# Design review: a minibinder for a Sphingomonadaceae HEPN domain-containing protein

Target, the HEPN domain-containing protein (possibly one domain of it): MREQSRNDEDLGVRYLQMALQHGRAARVLLDGNQIEAPFWHCVGHALELSLKALLERQGYDEMDLMHLVNHHLHRAEQYYRARSPDSKLISDEASQLVRELSCYHARLDFRYPCLFPVVSLPEPAGAERVLDVHLTTLADHFGGLTRDRS

Starting binder, 63 residues: SLSPEQLEELLPLVLEMARDKAEAEGTEASEAIAEFIEAVYRNSDRMSDEAIQAVVFAYLLLN

Computed backbone of the complex, before any changes:
């Protein structure tokens, strides 16, 4: 009951919960050796939602997130680092994954302006591992913030 | 293609995802998608694994 009410009041937690759902879906697809577009969309969307969760904590509201980020992973990270330049919540490995997937993820969500097969995607199991560590790090961080509520 | 066991894990997860997206966005379109996925879930015993996988993959690509 209390968790339901607090989740309704905490957009950042809701974004992270949705990111975790996509991470779980990506793991099922990886385990099933289904490493085609649906897998990469899950990875990209999990990263996007996790970055939106971080931005919400910095004071960006839902309209800001829609208009400023709009599925651009690299841009979302840039906005986050502008207000938190010393933060360690986004690891070097997660930042590299964001850069590697940014053009791919944006193409899937908007249109086909720069889609081409020469874009090198990282190794799928490695990407899922980096994502899982990243989401676990954020879940621990948000769990502490969630638990601080009296 | 995914095994029946993996589809049994993934379909309810996709339903959870669709419901959460509908709650977060509150749009008529997102609610209609969640209702569609729920209908697939309720009728999955009358659908082939291939049809279920096609629905799940379409959802993940488009949402």
């Amino acid at each position: 009951m209390r968790e339901q009410s607090r989740n309704d009041e905490d957009l950042g937690v809701r974004y992270l919960q949705m990111a975790l759902q996509h991470g779980r879906a990506a793991r099922v697809l990886l385990d099933g050796n289904q490493i085609e577009a649906p897998f990469w969309h899950c990875v990209g969307h999990a990263l996007e939602l996790s970055l939106k969760a971080l931005l919400e904590r910095q004071g960006y509201d839902e309209m800001d997130l829609m208009h400023l980020v709009n599925h651009h992973l690299h841009r979302a990270e840039q906005y986050y680092r502008a207000r938190s330049p010393d933060s360690k919540l986004i690891s070097d490995e997660a930042s590299q994954l964001v850069r590697e997937l940014s053009c791919y993820h944006a193409r899937l969500d908007f249109r086909y302006p720069c889609l081409f097969p020469v874009v090198s995607l990282p190794e799928p199991a490695g990407a899922e591992r980096v994502l899982d560590v990243h989401l676990t790090t954020l879940a621990d961080h948000f769990g502490g913030l969630t638990r601080d509520r009296s | 293609s995914l095994s029946p066991e993996q589809l049994e894990e993934l379909l309810p997860l996709v339903l959870e995802m669709a419901r959460d997206k509908a709650e977060a966005e509150g749009t008529e379109a997102s609610e209609a998608i969640a209702e569609f996925i729920e209908a697939v879930y309720r009728n999955s015993d009358r659908m082939s694994d291939e049809a279920i996988q096609a629905v799940v993959f379409a959802y993940l690509l488009l949402n």

The site is mostly helical. Binder helix 1 lays Q6, E9, L10, L13 and M17 along target Q21, H22, R24, A25 and V28, while binder D20 hydrogen-bonds to target Q21. From helix 3, F57, L60 and L61 cover a largely nonpolar patch of target L29, A37, P38 and C42. Binder L2 and F57 also reach Q34 in a target loop.

All structures here are computed, so every effect on binding is a prediction rather than a measurement. Each step modifies the best design so far, called the reference, and is compared with it.

## Step 1: P4S and N63Q

With P4S and N63Q, the modelled interaction gets stronger, and this variant becomes the reference. Position 4 has no steady target contact before or after. Binder N63 only grazes target H45, whereas the longer glutamine also brushes target H22, H41 and R111. The added reach may help, but neither substitution is tested alone.

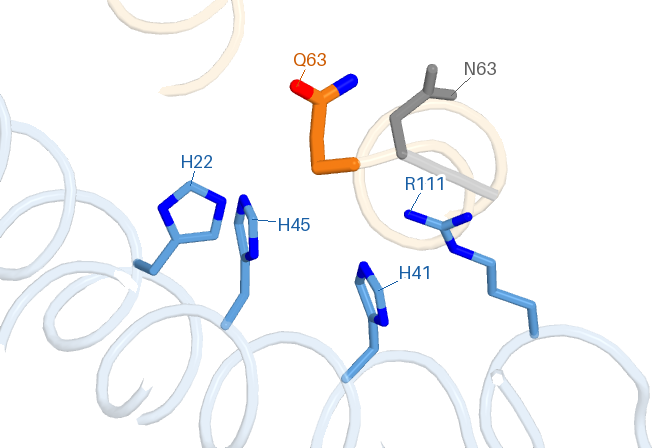
N63Q beside target H22, H41, H45 and R111, with the old side chain gray, the new one orange and target residues blue. Only one of the repeated predictions is pictured each time, with dashes for its possible hydrogen bonds; the text follows the consensus of the predictions, so the two can differ.

## Step 2: D20E and T27I

D20E with T27I scores far below the reference, and the model cannot place the binder reliably. T27 has no steady contact, but D20 hydrogen-bonds to target Q21. Glutamate keeps the charge and adds a carbon, which may spoil that geometry.

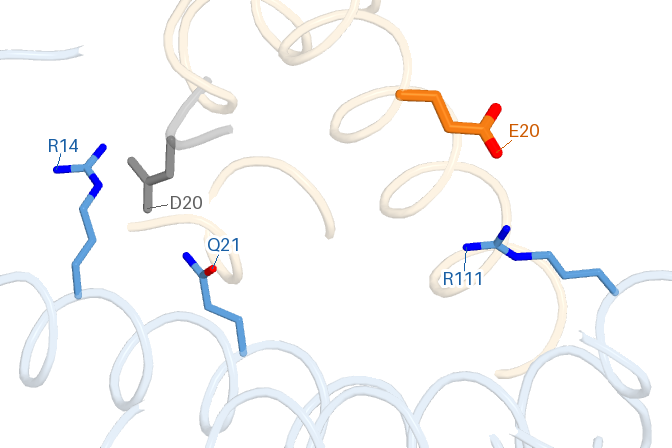
D20E laid onto the reference pose, near target R14, Q21 and R111.

## Step 3: E25W and L60Y

The pair E25W and L60Y is predicted to be very damaging, leaving no dependable binding mode. E25 lies outside the interface, while L60 rests against target C42 and has a backbone hydrogen bond with target H41. Tyrosine may be too bulky for that spot.

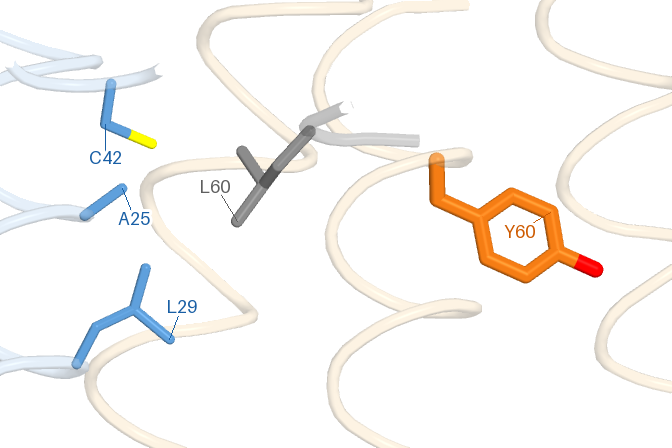
L60Y overlaid on the reference pose, with target A25, L29 and C42.

## Step 4: T27D and Q63N

T27D and Q63N make the design less likely to bind, by the model. Position 27 still has no steady contact, and returning to N63 leaves only a light touch on target H45. This fits a benefit from glutamine, although T27D may share the cost.

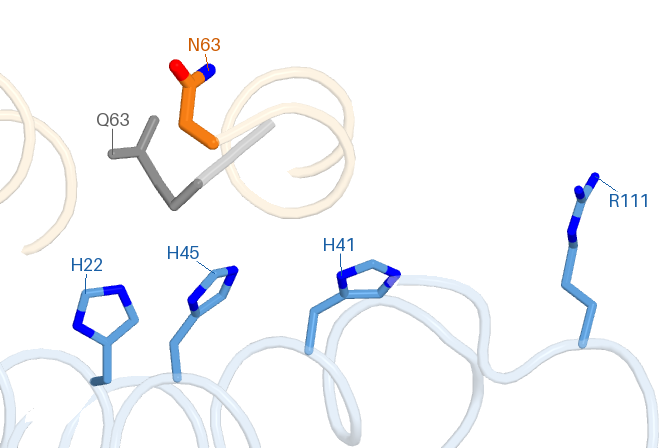
Q63N beside target H22, H41, H45 and R111.

## Step 5: Q53Y and L61H

Combining Q53Y and L61H makes the modelled interaction much weaker and the pose uncertain. Q53 only skims target Q34, but L61 covers target A37 and P38 and has a backbone hydrogen bond with target R111. Polar histidine plausibly suits the alanine and proline surface less well than leucine.

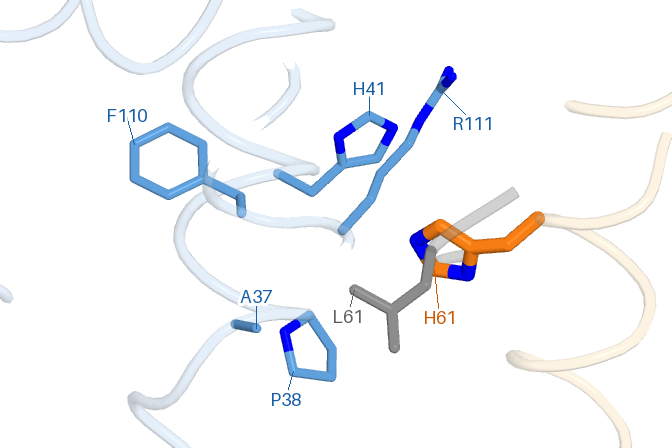
L61H laid onto the reference pose, among target A37, P38, H41, F110 and R111.

## Step 6: D20S and L60H

The D20S and L60H variant scores far below the reference, with no trustworthy placement. Serine may be too short to keep the bond to target Q21, and histidine puts a polar ring where leucine meets target C42. Either could account for the loss.

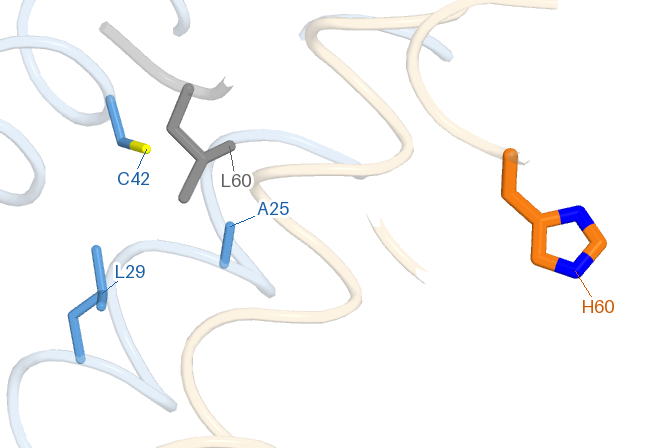
L60H overlaid on the reference pose, with target A25, L29 and C42.

## Step 7: L13I and L62S

Together, L13I and L62S are predicted to be damaging. Isoleucine, which branches closer to the backbone, keeps target Q21 and R24 but loses target A25. Position 62 grazes target R111 either way. The lost packing is a possible cause, though the pair does not isolate it.

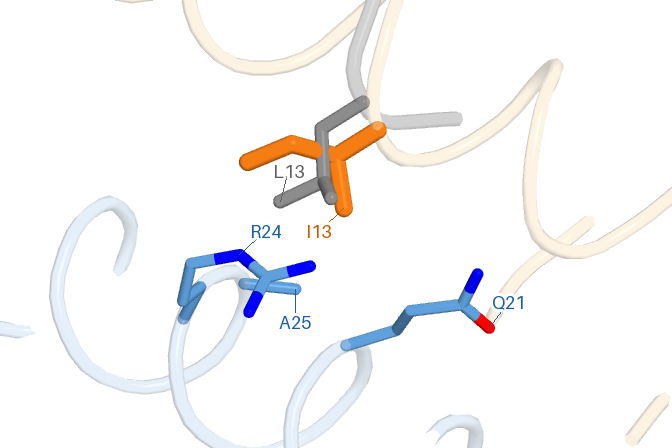
L13I against target Q21, R24 and A25.

## Step 8: L10Q, E25V and L60E

With L10Q, E25V and L60E, the model finds binding far less likely and settles on no clear pose. E25 has no steady partner, but L10 sits on target A25 and V28, and L60 on target C42. Burying polar or charged groups there would cost them their hydration, which probably contributes.

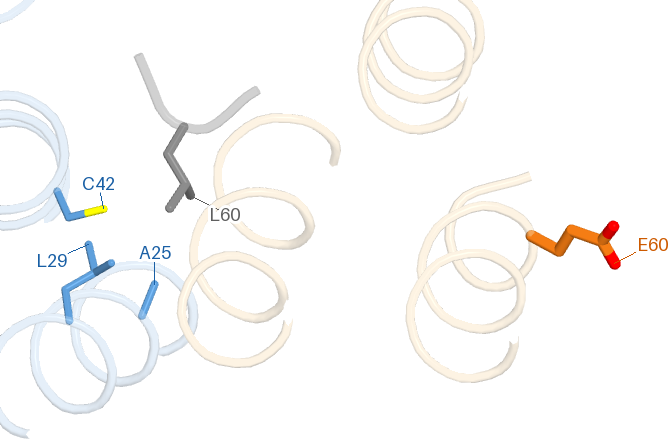
L60E laid onto the reference pose, near target A25, L29 and C42.

## Step 9: Q6K, L61Y and Q63N

The modelled interaction gets weaker with Q6K, L61Y and Q63N. K6 keeps target V28 and adds target D31, and N63 hydrogen-bonds to target H22. Y61 lies against target A37 and R111, but gives up target P38 and the backbone bond with R111. Those losses may outweigh the new contacts.

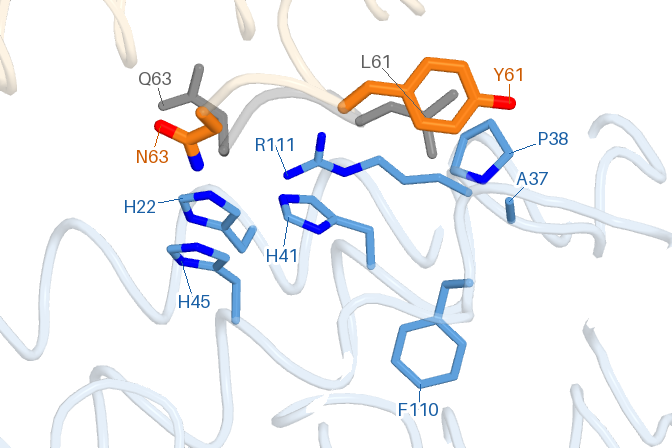
L61Y and Q63N with target H22, A37, P38, H41, H45 and R111.

## Step 10: L2K and L62I

L2K plus L62I scores far below the reference and yields no reliable complex. L2 normally leans on target G32 and Q34, while L62 hardly reaches target R111. A charge may disturb the packing at that target loop, but without a pose this remains a guess.

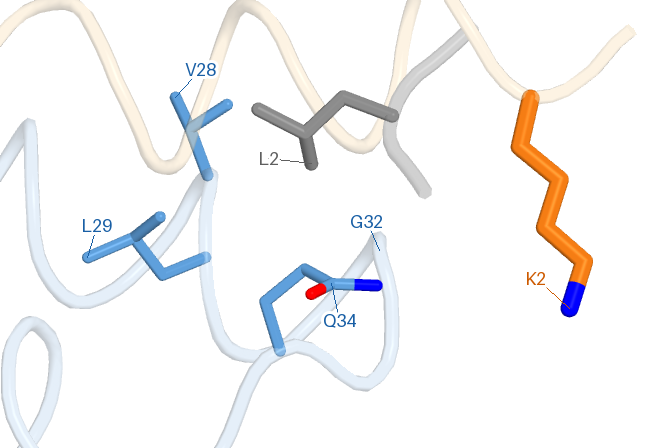
L2K overlaid on the reference pose, with target V28, L29, G32 and Q34.

## Step 11: L13I, E31K and F57Y

The combination of L13I, E31K and F57Y is predicted to be highly advantageous and becomes the reference. F57 contacts target L29, Q34 and P38; tyrosine keeps P38 and both packs against and hydrogen-bonds to target E36. I13 holds target R24 and A25 but loses Q21, and position 31 has no steady contact.

Elsewhere, backbone hydrogen bonds join binder S1 to target E36 and binder Q6 to target V28. Binder E9 nears the like-charged target D31, while L2 leaves target Q34 and L61 leaves target A37. The tyrosine hydroxyl is an appealing explanation, but its effect is not isolated.

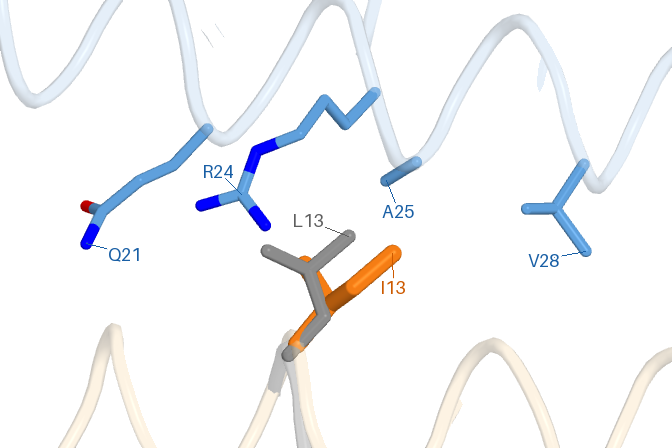
L13I beside target Q21, R24, A25 and V28.

## Step 12: L10S and L60Y

L10S and L60Y leave the design far less likely to bind, by the model, and its placement is unresolved. Serine removes most of the side chain covering target A25, V28 and L29, and tyrosine may again crowd target C42.

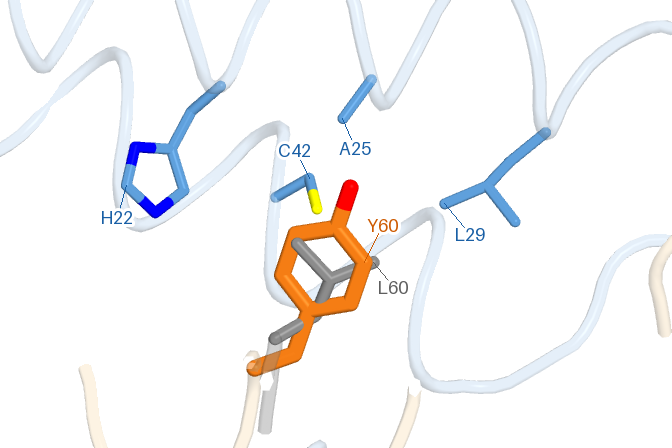
L60Y laid onto the reference pose, with target H22, A25, L29 and C42.

## Step 13: E16M, E23L and A24E

With E16M, E23L and A24E, the modelled interaction gets much weaker. Binder E16 loses its salt bridges to target R24 and R149, position 24 loses target R14, and none of the new side chains finds a steady partner. The pose shifts, and the S1 and Q6 hydrogen bonds disappear. Lost charge pairing is a plausible contributor.

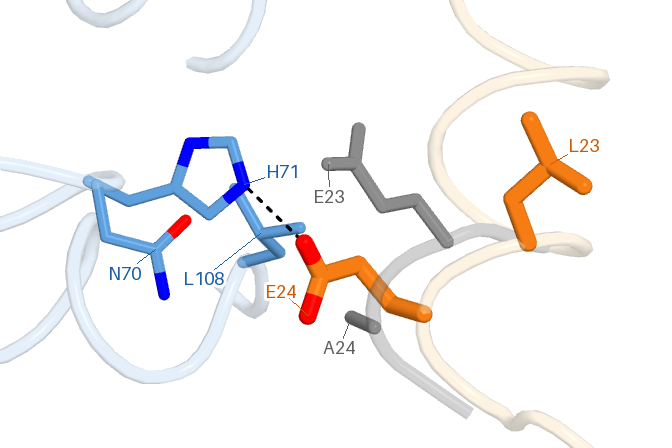
A24E and E23L, with the old binder laid onto the new pose, near target N70, H71 and L108.

## Step 14: Q6E and A54S

Q6E with A54S scores below the reference. Position 6 moves its packing and hydrogen bond from target V28 to target G32, while position 54 has no steady contact. Binder S1 and L2 engage target Q34, but S1's bond and Y57's packing with target E36 are lost. Glutamate may be poorly suited so near acidic target D31.

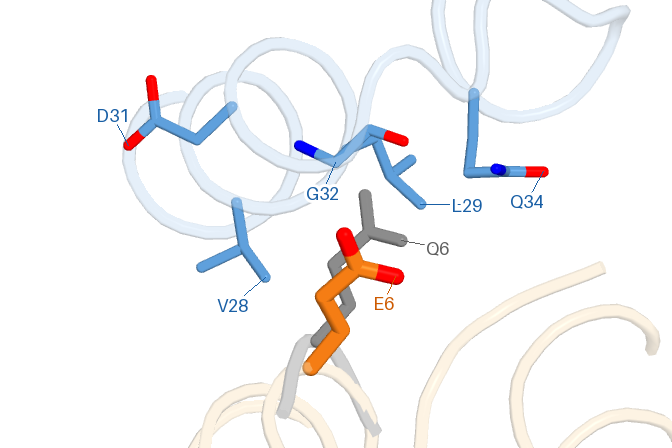
Q6E among target V28, L29, D31, G32 and Q34.

## Step 15: D20E and Q63N

Pairing D20E with Q63N is predicted to be very damaging. D20 has a hydrogen bond to target Q21 and a salt bridge to target R149, whereas E20 merely brushes target M18 and Q21. N63 loses glutamine's backbone hydrogen bond with target H45, and the S1 and Q6 bonds go too. A new salt bridge from binder E23 to target R14 does not compensate. Side-chain length appears to matter even when the chemistry is conserved.

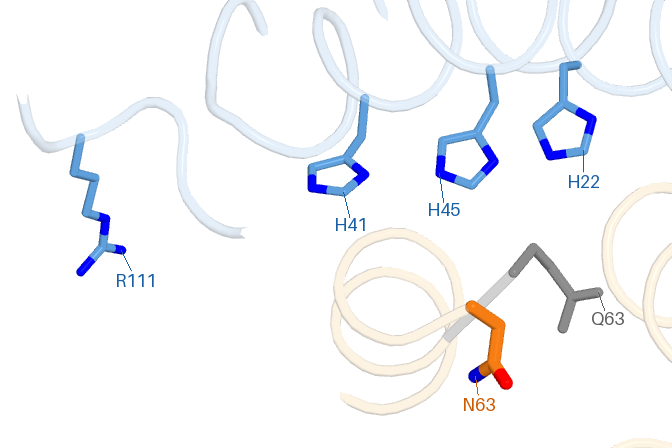
Q63N near target H22, H41, H45 and R111.

## Step 16: E16F and E23L

The E16F and E23L variant scores far below the reference, without a credible pose. Phenylalanine cannot replace the salt bridges to target R24 and R149. E23 has no steady contact, but E23L accompanies both substitutions at position 16, so it cannot be excluded as a cause.

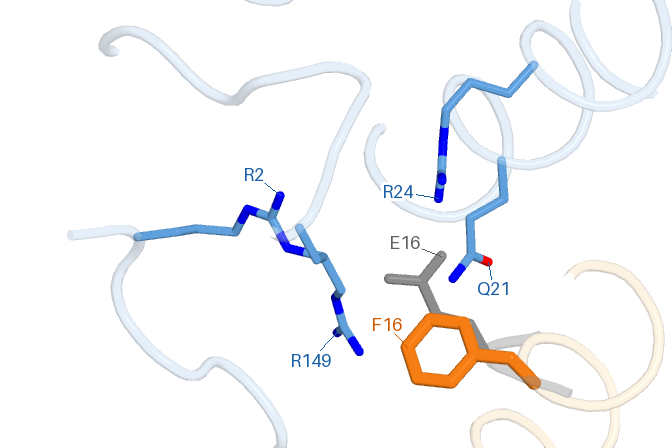
E16F overlaid on the reference pose, with target R2, Q21, R24 and R149.

## Step 17: P12E and L62S

P12E and L62S make binding more likely, by the model, and both are kept. Neither position has a steady contact before or after. Binder L2, Y57 and L61 gain packing on target Q34, L29 and A37 respectively, while L2 leaves target L29 and the S1 and Q6 hydrogen bonds are lost. These exchanges do not clearly explain the gain.

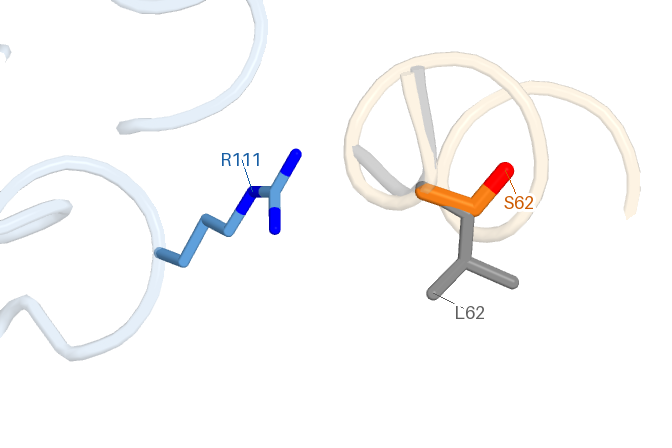
L62S beside target R111.

## The resulting design

The best design overall carries P4S, P12E, L13I, E31K, F57Y, L62S and N63Q. It scores far above the start, with a confidently predicted interface.

Final sequence: SLSSEQLEELLEIVLEMARDKAEAEGTEASKAIAEFIEAVYRNSDRMSDEAIQAVVYAYLLSQ

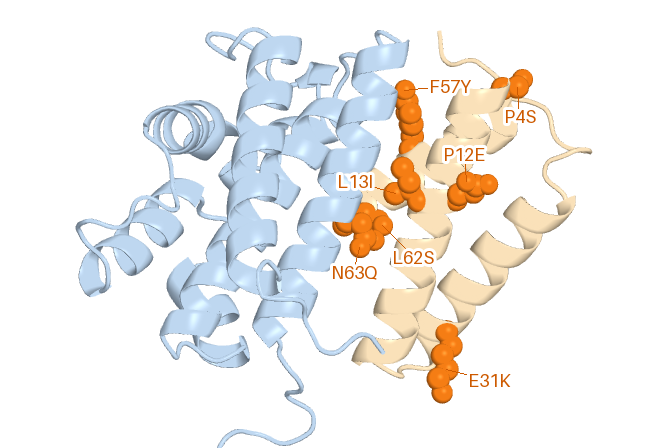
The whole final complex, with the target pale blue, the binder pale orange and side chains that differ from the start as orange spheres.

## What this target wants

The predictions favor a nonpolar core: binder L10 on target A25, V28 and L29, L60 on target C42, and L61 on target A37, P38 and H41. Binder I13 and M17 extend the packing around target Q21, and L2 meets target Q34. Tyrosine at 57 belongs to the largest gain, although in the final model it rests on target L29 and P38 without the bond to target E36.

At the edges, the models favor glutamate at 16 opposite target R24, aspartate at 20 for target Q21, and glutamine at 6 against target V28. Glutamine also appears preferable to asparagine at 63, despite having no steady contact in the final model.

The predictions argue against polar residues at 10, rings or a charge at 60, rings at 61, lysine at 2, nonpolar residues at 16, and glutamate or serine at 20. All these preferences are inferred from combined substitutions, and context matters: L13I and L62S score below the reference as a pair, yet both belong to the best design.